User: The target is a SAM domain-containing protein from Euteleostomi, with this sequence: MQVSSCPAGSDRRDASRQSGRDPSSWTVEDVMQFVREADPQLGPHADLFRKHEIDGKALLLLRSDMMMKYMGLKLGPALKLSYHIDRLKQGKF
The starting design is a nanobody: QVQLVESGGGLVQAGDSLRLSCAASGRLGFILAMGWFRQAPGKERERVASIKLFDGSTDYADSVKGRFTISRDNAKRTLYLQMNTLKPEDTAVYYCAAARLFKWKYWGQGTQVTVSS

Modelled complex:
């Protein structure tokens, strides 16, 4: 369950934001959903991205050492997140 | 959550041109790329062309480079494949596809393209 703290307005914002696909424009909620979908094992870490207010622009700047030092992630999850962030930047499928 | 409907297929002669269209509807969030794939009878489905939605960069299979052009119209939520100088070996069912994040998750029903000599 991707519990969002934004009840009433989310549905309309979700629909209008469906045309915005650039990762740099993602909200914190979008980033949390990306973390949950990129790898099931990373889902438990999604709340850290809300806690640290990591939006799309911040996500694209985030490094594994920062995730470990400032967000408390262990090396494995940090490396896996870095891999998926790099795939976003490269646009490879 | 994403529906894709292809159109524009048909029977044409070698050397002819044809343009395929794909209407996209539904929730397009996290769709990072769209593309055209094709499958000839008895063969595996292959990627023909793709386009990244945020920067517009394109990629083509070697067999269609210089002859096919992928493009899109954001306002109409439509993906196109312009196919020039068609050959009998281009005969296939052509599928529109959309990649949710890193996976080609959504597919249309396909449109037949037949190129006769």
């Amino acid at each position: 369950m991707q519990v969002s703290s934004c009840p009433a307005g989310s549905d309309r914002r979700d629909a209008s934001r469906q045309s915005g696909r650039d990762p740099s424009s993602w909200t914190v909620e979008d980033v949390m959903q990306f973390v949950r979908e990129a790898d099931p094992q990373l889902g438990p870490h999604a709340d850290l991205f809300r806690k640290h207010e990591i939006d799309g622009k911040a996500l694209l700047l985030l490094r594994s050492d920062m995730m470990m030092k400032y967000m408390g992630l262990k090396l494995g999850p940090a490396l896996k997140l870095s891999y998926h962030i790099d795939r976003l930047k490269q646009g490879k499928f | 959550q994403v529906q894709l409907v292809e159109s524009g297929g048909g029977l044409v002669q070698a050397g002819d041109s044809l343009r395929l269209s794909c209407a996209a509807s539904g929730r397009l969030g996290f769709i990072l790329a769209m593309g055209w794939f094709r499958q000839a009878p008895g063969k595996e489905r292959e990627r023909v062309a793709s386009i990244k939605l945020f920067d517009g960069s394109t990629d083509y299979a070697d067999s269609v480079k210089g002859r096919f052009t992928i493009s899109r119209d954001n306002a109409k939520r439509t993906l196109y494949l312009q196919m020039n100088t068609l050959k009998p070996e281009d005969t296939a069912v052509y599928y529109c596809a959309a990649a949710r994040l890193f996976k080609w998750k959504y597919w249309g029903q396909g449109t037949q393209v037949t190129v006769s000599s």
Where do the two meet?

Model: Residues are numbered sequentially along each chain as shown. The modelled site combines target helix residues, including Gln33, Phe34, Glu37, His84, Arg87 and Leu88, with loop residues such as Arg21, Asp22, Trp26 and Phe93. In the binder, CDR3 does much of the work: Arg100 forms a salt bridge with the target's Glu37, while Leu101 and Phe102 pack on the surface around it. CDR1 reaches Gln18, Trp26 and Phe93, and CDR2 lies near Arg21, Asp22 and Gly91. Both the structures and the outcomes discussed here are computed; no affinity has been measured.

User: Take Leu101→Phe/Phe102→Glu in CDR3. What does that pair do?

Model: In the starting design, Leu101 packs on the target's Trp26, Phe34 and Glu37, and Phe102 on Phe34, Arg87, Leu88 and Phe93. The predicted effect of the double mutation is strongly positive, so this design becomes the baseline. Phe101 keeps its neighbours and adds Gln33. Glu102 hydrogen-bonds to His84, and its backbone does so to Arg87. The pose also shifts, and the binder's Lys103 now hydrogen-bonds to the backbone of Glu37 and Ala38. An acid beside basic Arg87 is a plausible charge match, but the pair can't be credited separately.

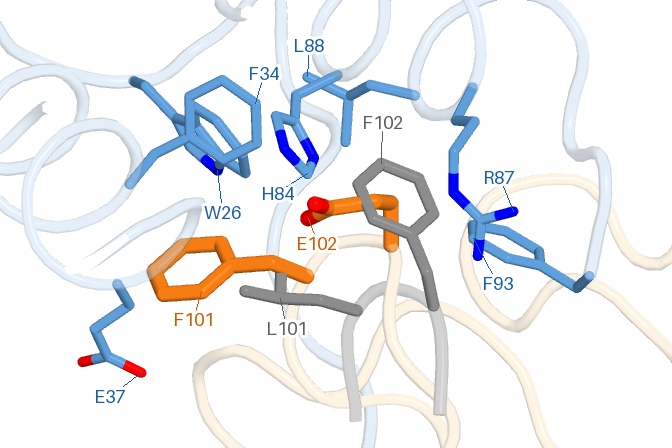
Leu101→Phe/Phe102→Glu, with old side chains gray, new ones orange and target residues blue, including Trp26, Phe34, Glu37, His84 and Arg87. Each close-up shows one of several predicted models, with close polar atoms joined by dashes; the text goes by what most predictions agree on, which may be fewer bonds.

User: Now Phe54→Tyr/Glu102→Phe, on that baseline?

Model: Phe54, in CDR2, packs on the target's Asp22; Glu102 has the His84 and Arg87 contacts just described. This design is predicted to bind worse, and the baseline stays. Tyr54 touches Asp22 and Pro23, but Phe102 gives up both hydrogen bonds in exchange for packing on Phe34, and Lys103 loses its bonds to the Glu37 and Ala38 backbone. Losing the acid is the likelier cause, though the two mutations aren't separated.

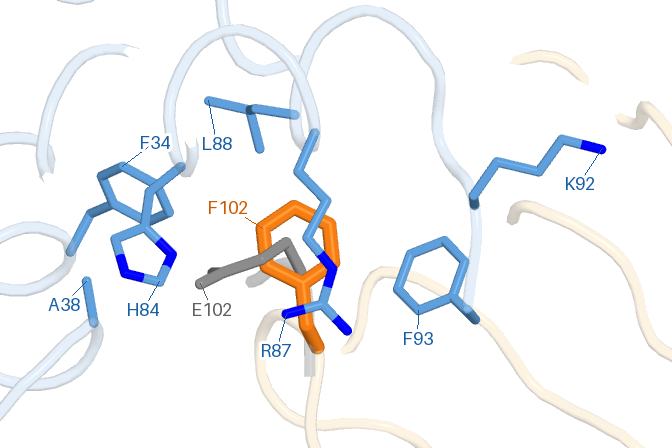
Glu102→Phe, drawn with target residues including Phe34, Ala38, His84, Arg87 and Phe93.

User: What about Gly29→Leu in CDR1?

Model: Gly29 only grazes the target's Ser19, Gly20 and Arg21. On its own, this mutation is predicted to be helpful, and it joins the baseline. Leu29 packs on Gln18 and Ser19, and its neighbour Phe30 gains contact with Gly20, while Leu32 and Leu53 both reach Arg21. Probably the larger nonpolar side chain simply covers surface that glycine leaves open.

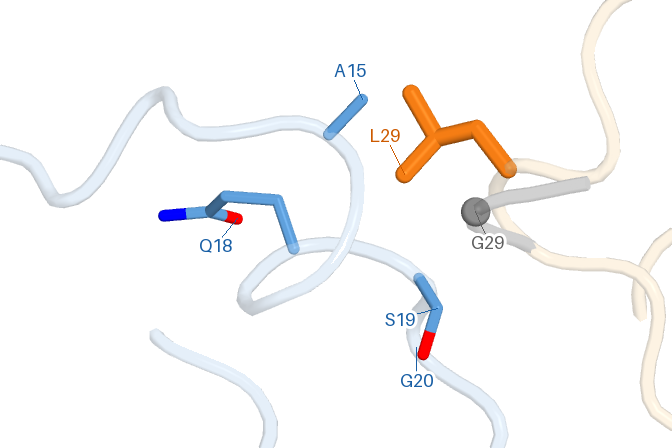
Gly29→Leu beside the target's Ala15, Gln18, Ser19 and Gly20.

User: And Leu28→Thr/Phe54→Arg?

Model: Leu28 has only a marginal contact with the target's Ser19, whereas Phe54 packs on Arg21 and Asp22. The design is predicted to bind better than the baseline and replaces it. Thr28 still just grazes Ser19. Arg54 packs on Asp22, and the binder's Lys52 gains a hydrogen bond to the backbone of Gln90. A positive side chain next to acidic Asp22 makes chemical sense, but neither mutation is tested alone.

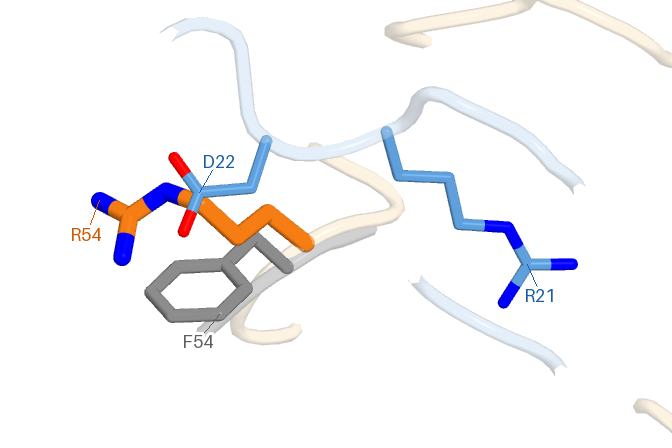
Phe54→Arg beside the target's Arg21 and Asp22.

User: Suppose CDR3 takes a gentler change, Phe101→Tyr/Glu102→Asp.

Model: Phe101 packs on the target's Trp26, Gln33, Phe34 and Glu37; Glu102 bonds to His84 and Arg87. Together these mutations are predicted to be harmless: the design comes out about level, so the baseline is kept. Tyr101 loses only Gln33, and Asp102 retains the hydrogen bonds while adding a salt bridge with Arg87. The likely reason is that one position stays aromatic and the other acidic.

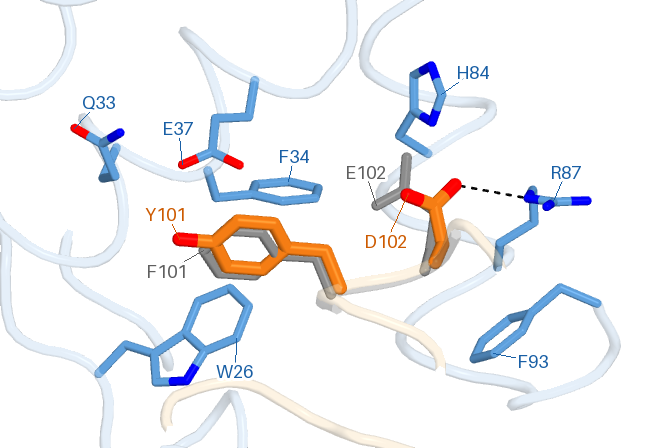
Phe101→Tyr/Glu102→Asp, with the target's Trp26, Phe34, Glu37, His84 and Arg87 among the residues drawn.

User: Then what if Phe101→Leu is made alone?

Model: The same four target residues surround Phe101. Here the predicted effect is strongly negative, and the baseline stands. Leu101 still packs on Trp26, Phe34 and Glu37, losing Gln33, while the binder's Leu32 lets go of Trp26. Tyrosine also gave up Gln33 without a penalty, so that contact is a poor explanation. Loss of the aromatic ring is a better guess.

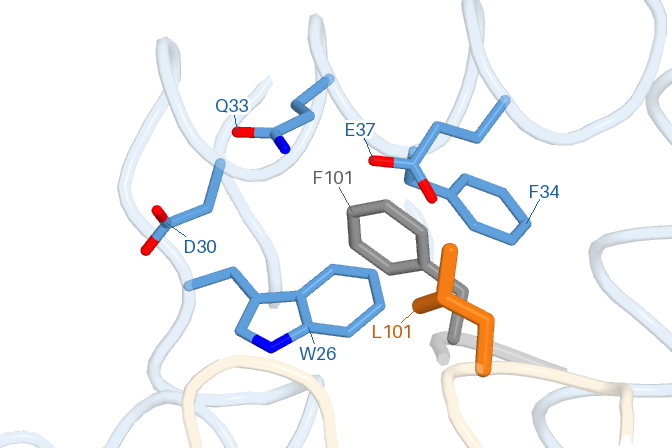
Phe101→Leu, with the target's Trp26, Asp30, Gln33, Phe34 and Glu37.

User: Ala33→Glu puts a charge in CDR1. How does it fare?

Model: Ala33 is a small residue packed on the target's Phe93. Glutamate there is predicted to be very harmful, so the baseline doesn't change. The prediction settles on no reliable arrangement, leaving no new contacts to interpret. A larger, charged side chain is probably a poor replacement for alanine against an aromatic residue.

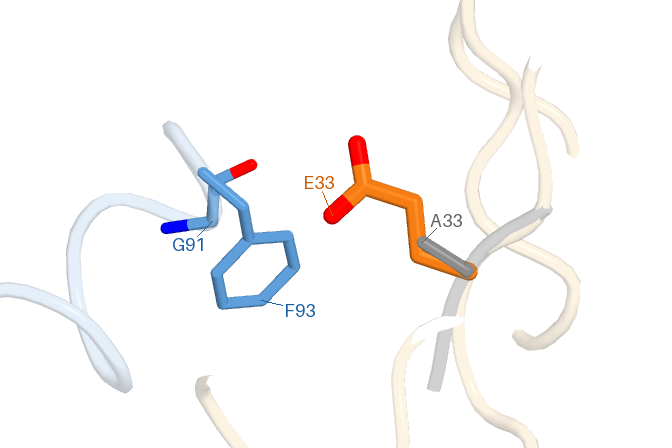
Ala33→Glu laid onto the earlier design's pose, near the target's Gly91 and Phe93.

User: And Phe30→Leu, also in CDR1?

Model: Phe30 packs on the target's Gly20, Trp26 and Asp30, and its backbone hydrogen-bonds with that of Ser19. With leucine, the design is predicted to bind far worse; the baseline remains. Again the model is too uncertain for its contacts to be read. Leucine is nonpolar too, so the missing aromatic ring is the natural suspect.

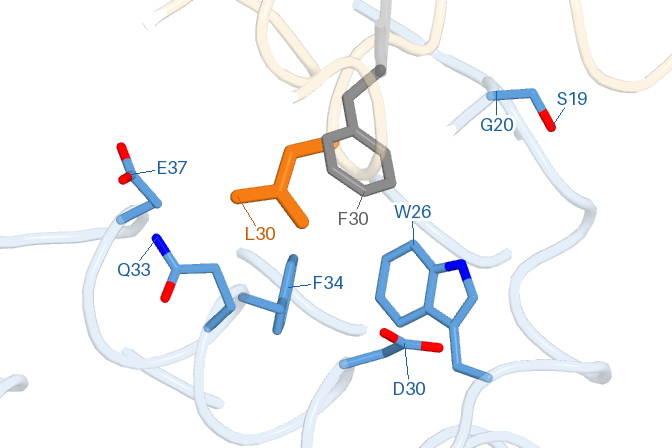
Phe30→Leu, with the target's Ser19, Gly20, Trp26, Asp30 and Phe34 among the residues drawn.

User: Phe101→Leu/Glu102→Phe would restore the starting residues at both positions. Does the rest of the baseline compensate?

Model: Phe101 sits among Trp26, Gln33, Phe34 and Glu37 of the target, and Glu102 bonds to His84 and Arg87. The predicted effect is strongly negative, so neither mutation is kept. Leu101 holds only Phe34 and Glu37; Phe102 packs on Phe34, Arg87 and Leu88, without the hydrogen bonds. The pose shifts, and Leu32 loses Arg21 and Trp26. Leu101 alone was already very harmful, so the share due to Phe102 is unclear.

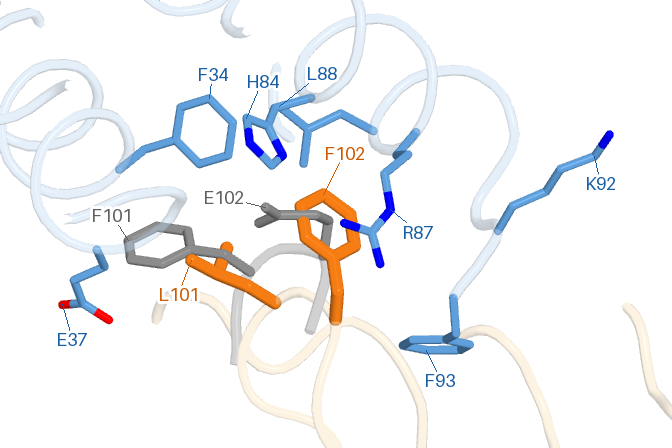
Phe101→Leu/Glu102→Phe, with the target's Phe34, Glu37, His84, Arg87 and Leu88 among the residues drawn.

User: How about Arg54→Leu/Lys103→Asp?

Model: Arg54 packs on the target's Asp22, and Lys103 packs on Ala38 while hydrogen-bonding to the backbone of Glu37 and Ala38. This design is predicted to bind far worse, leaving the baseline in place. Leu54 still touches Asp22. Asp103 forms a salt bridge with Arg87 but loses the backbone bonds, and Lys52 loses its own to Gln90. Reversing the charge near acidic Glu37 may be the larger problem, although the pair doesn't prove it.

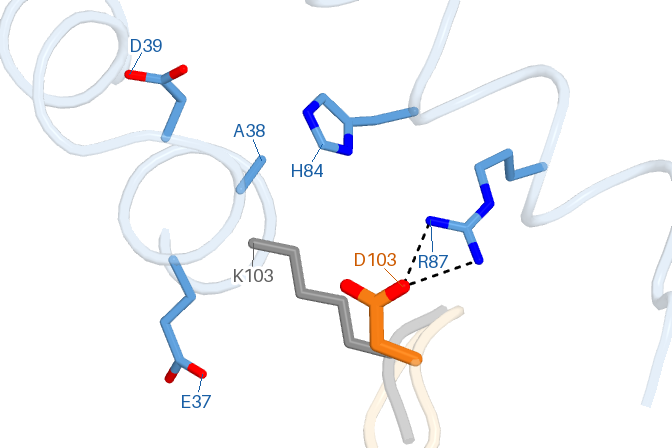
Lys103→Asp, with the target's Glu37, Ala38, Asp39, His84 and Arg87.

User: Could aromatics help CDR1, as in Arg27→Trp/Ala33→Phe?

Model: Arg27 has no steady target contact; Ala33 packs on Phe93. The pair is predicted to be very harmful, and the baseline holds. Trp27 merely grazes Ser19. Phe33 does pack on Gly91 and Phe93, yet Phe30 loses Gly20, Leu32 loses Arg21, and Lys52 loses its bond to the Gln90 backbone. Too much bulk at position 33 is a reasonable inference, with Trp27's part unresolved.

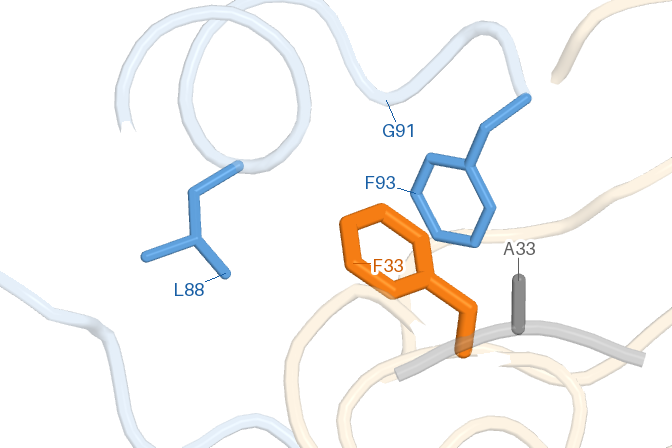
Ala33→Phe beside the target's Leu88, Gly91 and Phe93.

User: Next, Phe30→His/Leu53→Val.

Model: Phe30 has its Gly20, Trp26 and Asp30 packing plus the backbone bond with Ser19, and Leu53 packs on the target's Arg21. The design is predicted to bind far worse than the baseline, which stays. His30 keeps the packing and gains a hydrogen bond to Asp30, but the Ser19 bond is gone; Val53 still meets Arg21. Histidine is more polar than phenylalanine, which may suit this spot less, but the contacts alone don't account for so large a drop.

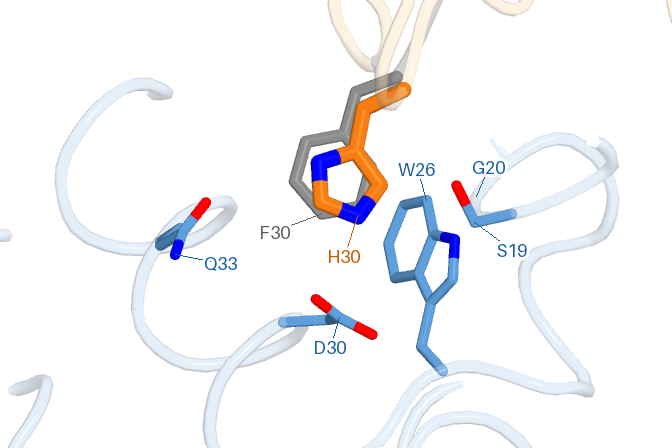
Phe30→His, with the target's Ser19, Gly20, Trp26, Asp30 and Gln33.

User: And Thr28→Gly/Phe30→Leu?

Model: Thr28 grazes the target's Ser19, next to Phe30 and its contacts. The predicted effect is strongly negative; the baseline is unchanged. Gly28 touches nothing steadily, and Leu30 keeps Trp26 and Asp30 but loses Gly20 and the Ser19 bond. The pose moves, and Leu53 leaves Arg21. Leu30 was very harmful by itself, so it probably matters here too; Gly28's effect can't be isolated.

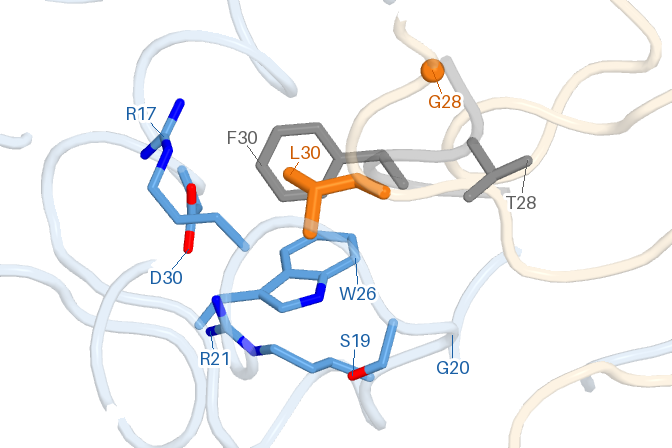
Thr28→Gly/Phe30→Leu, with the target's Ser19, Gly20, Arg21, Trp26 and Asp30 among the residues drawn.

User: What does Phe101→Leu/Lys103→Glu do?

Model: Phe101 has its aromatic and Glu37 contacts, and Lys103 its bonds to the target's Glu37 and Ala38 backbone. Combined, the mutations are predicted to be very harmful, and the baseline is retained. No dependable pose emerges, so there are no contacts to compare. Leu101 is enough to cause a large loss; an acid near Glu37 may add to it.

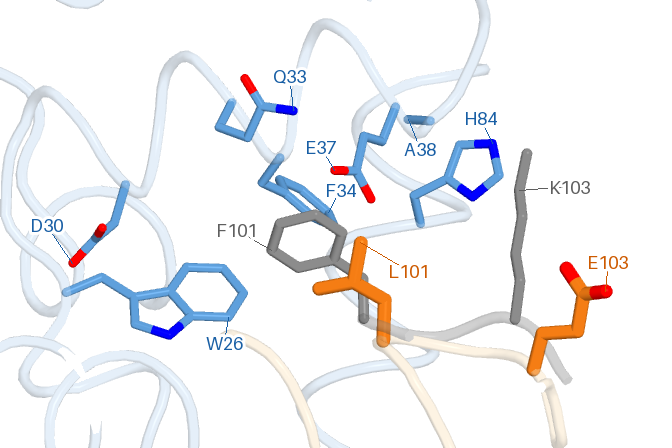
Phe101→Leu/Lys103→Glu, with the target's Trp26, Phe34, Glu37, Ala38 and His84 among the residues drawn.

User: Ala33→Phe/Ala99→Ile enlarges two small residues. Is there room?

Model: Both alanines, one in CDR1 and one in CDR3, pack on the target's Phe93. The design is predicted to bind far worse, so the baseline keeps both. The model finds no trustworthy placement. Added bulk is the likely difficulty, but which residue contributes more is unknown.

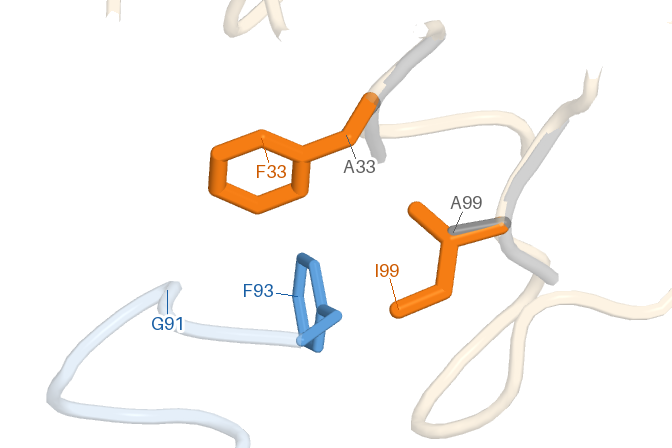
Ala33→Phe/Ala99→Ile laid onto the earlier design's pose, near the target's Gly91 and Phe93.

User: And Arg27→Leu/Leu53→Arg?

Model: Arg27 lacks a steady contact, while Leu53 packs on the target's Arg21. The predicted effect is strongly negative, and the baseline stands. Leu27 still touches nothing steadily. Arg53 packs on Arg21, placing two positive charges close together, a likely cost, though Leu27 isn't ruled out.

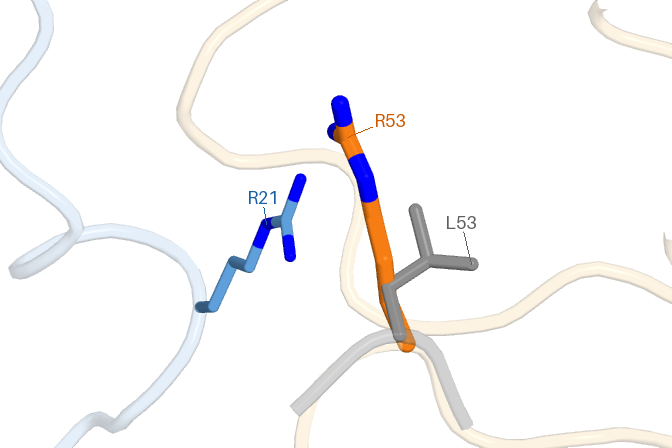
Leu53→Arg beside the target's Arg21.

User: So which design comes out best overall?

Model: The baseline carrying Leu28→Thr, Gly29→Leu, Phe54→Arg, Leu101→Phe and Phe102→Glu, predicted to bind far better than the starting design: QVQLVESGGGLVQAGDSLRLSCAASGRTLFILAMGWFRQAPGKERERVASIKLRDGSTDYADSVKGRFTISRDNAKRTLYLQMNTLKPEDTAVYYCAAARFEKWKYWGQGTQVTVSS

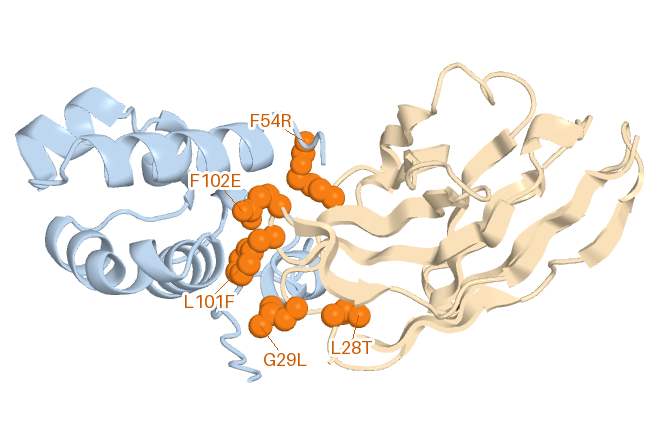
The whole final complex, with the target pale blue, the binder pale orange and the side chains that differ from the start as orange spheres.

User: What does this target want from a binder?

Model: The predictions favor aromatic side chains at two places: Phe30 near Trp26 and Asp30, and position 101 among Trp26, Phe34 and Glu37. Leucine alone is very harmful at either; tyrosine is tolerated at 101, at least alongside Asp102. Position 102 favors an acid facing His84 and Arg87, while Lys103 is best left positive near Glu37, though the evidence at both comes from paired mutations. Against Phe93, Ala33 should stay small and uncharged, and enlarging Ala99 looks risky. At the edge, Leu29 adds useful nonpolar cover, Arg54 suits Asp22, and Leu53 is safer than another positive charge beside Arg21; the last two points also rest on pairs. New contacts don't guarantee a gain: His30, Phe33 and Asp103 each make some, in designs predicted to bind far worse.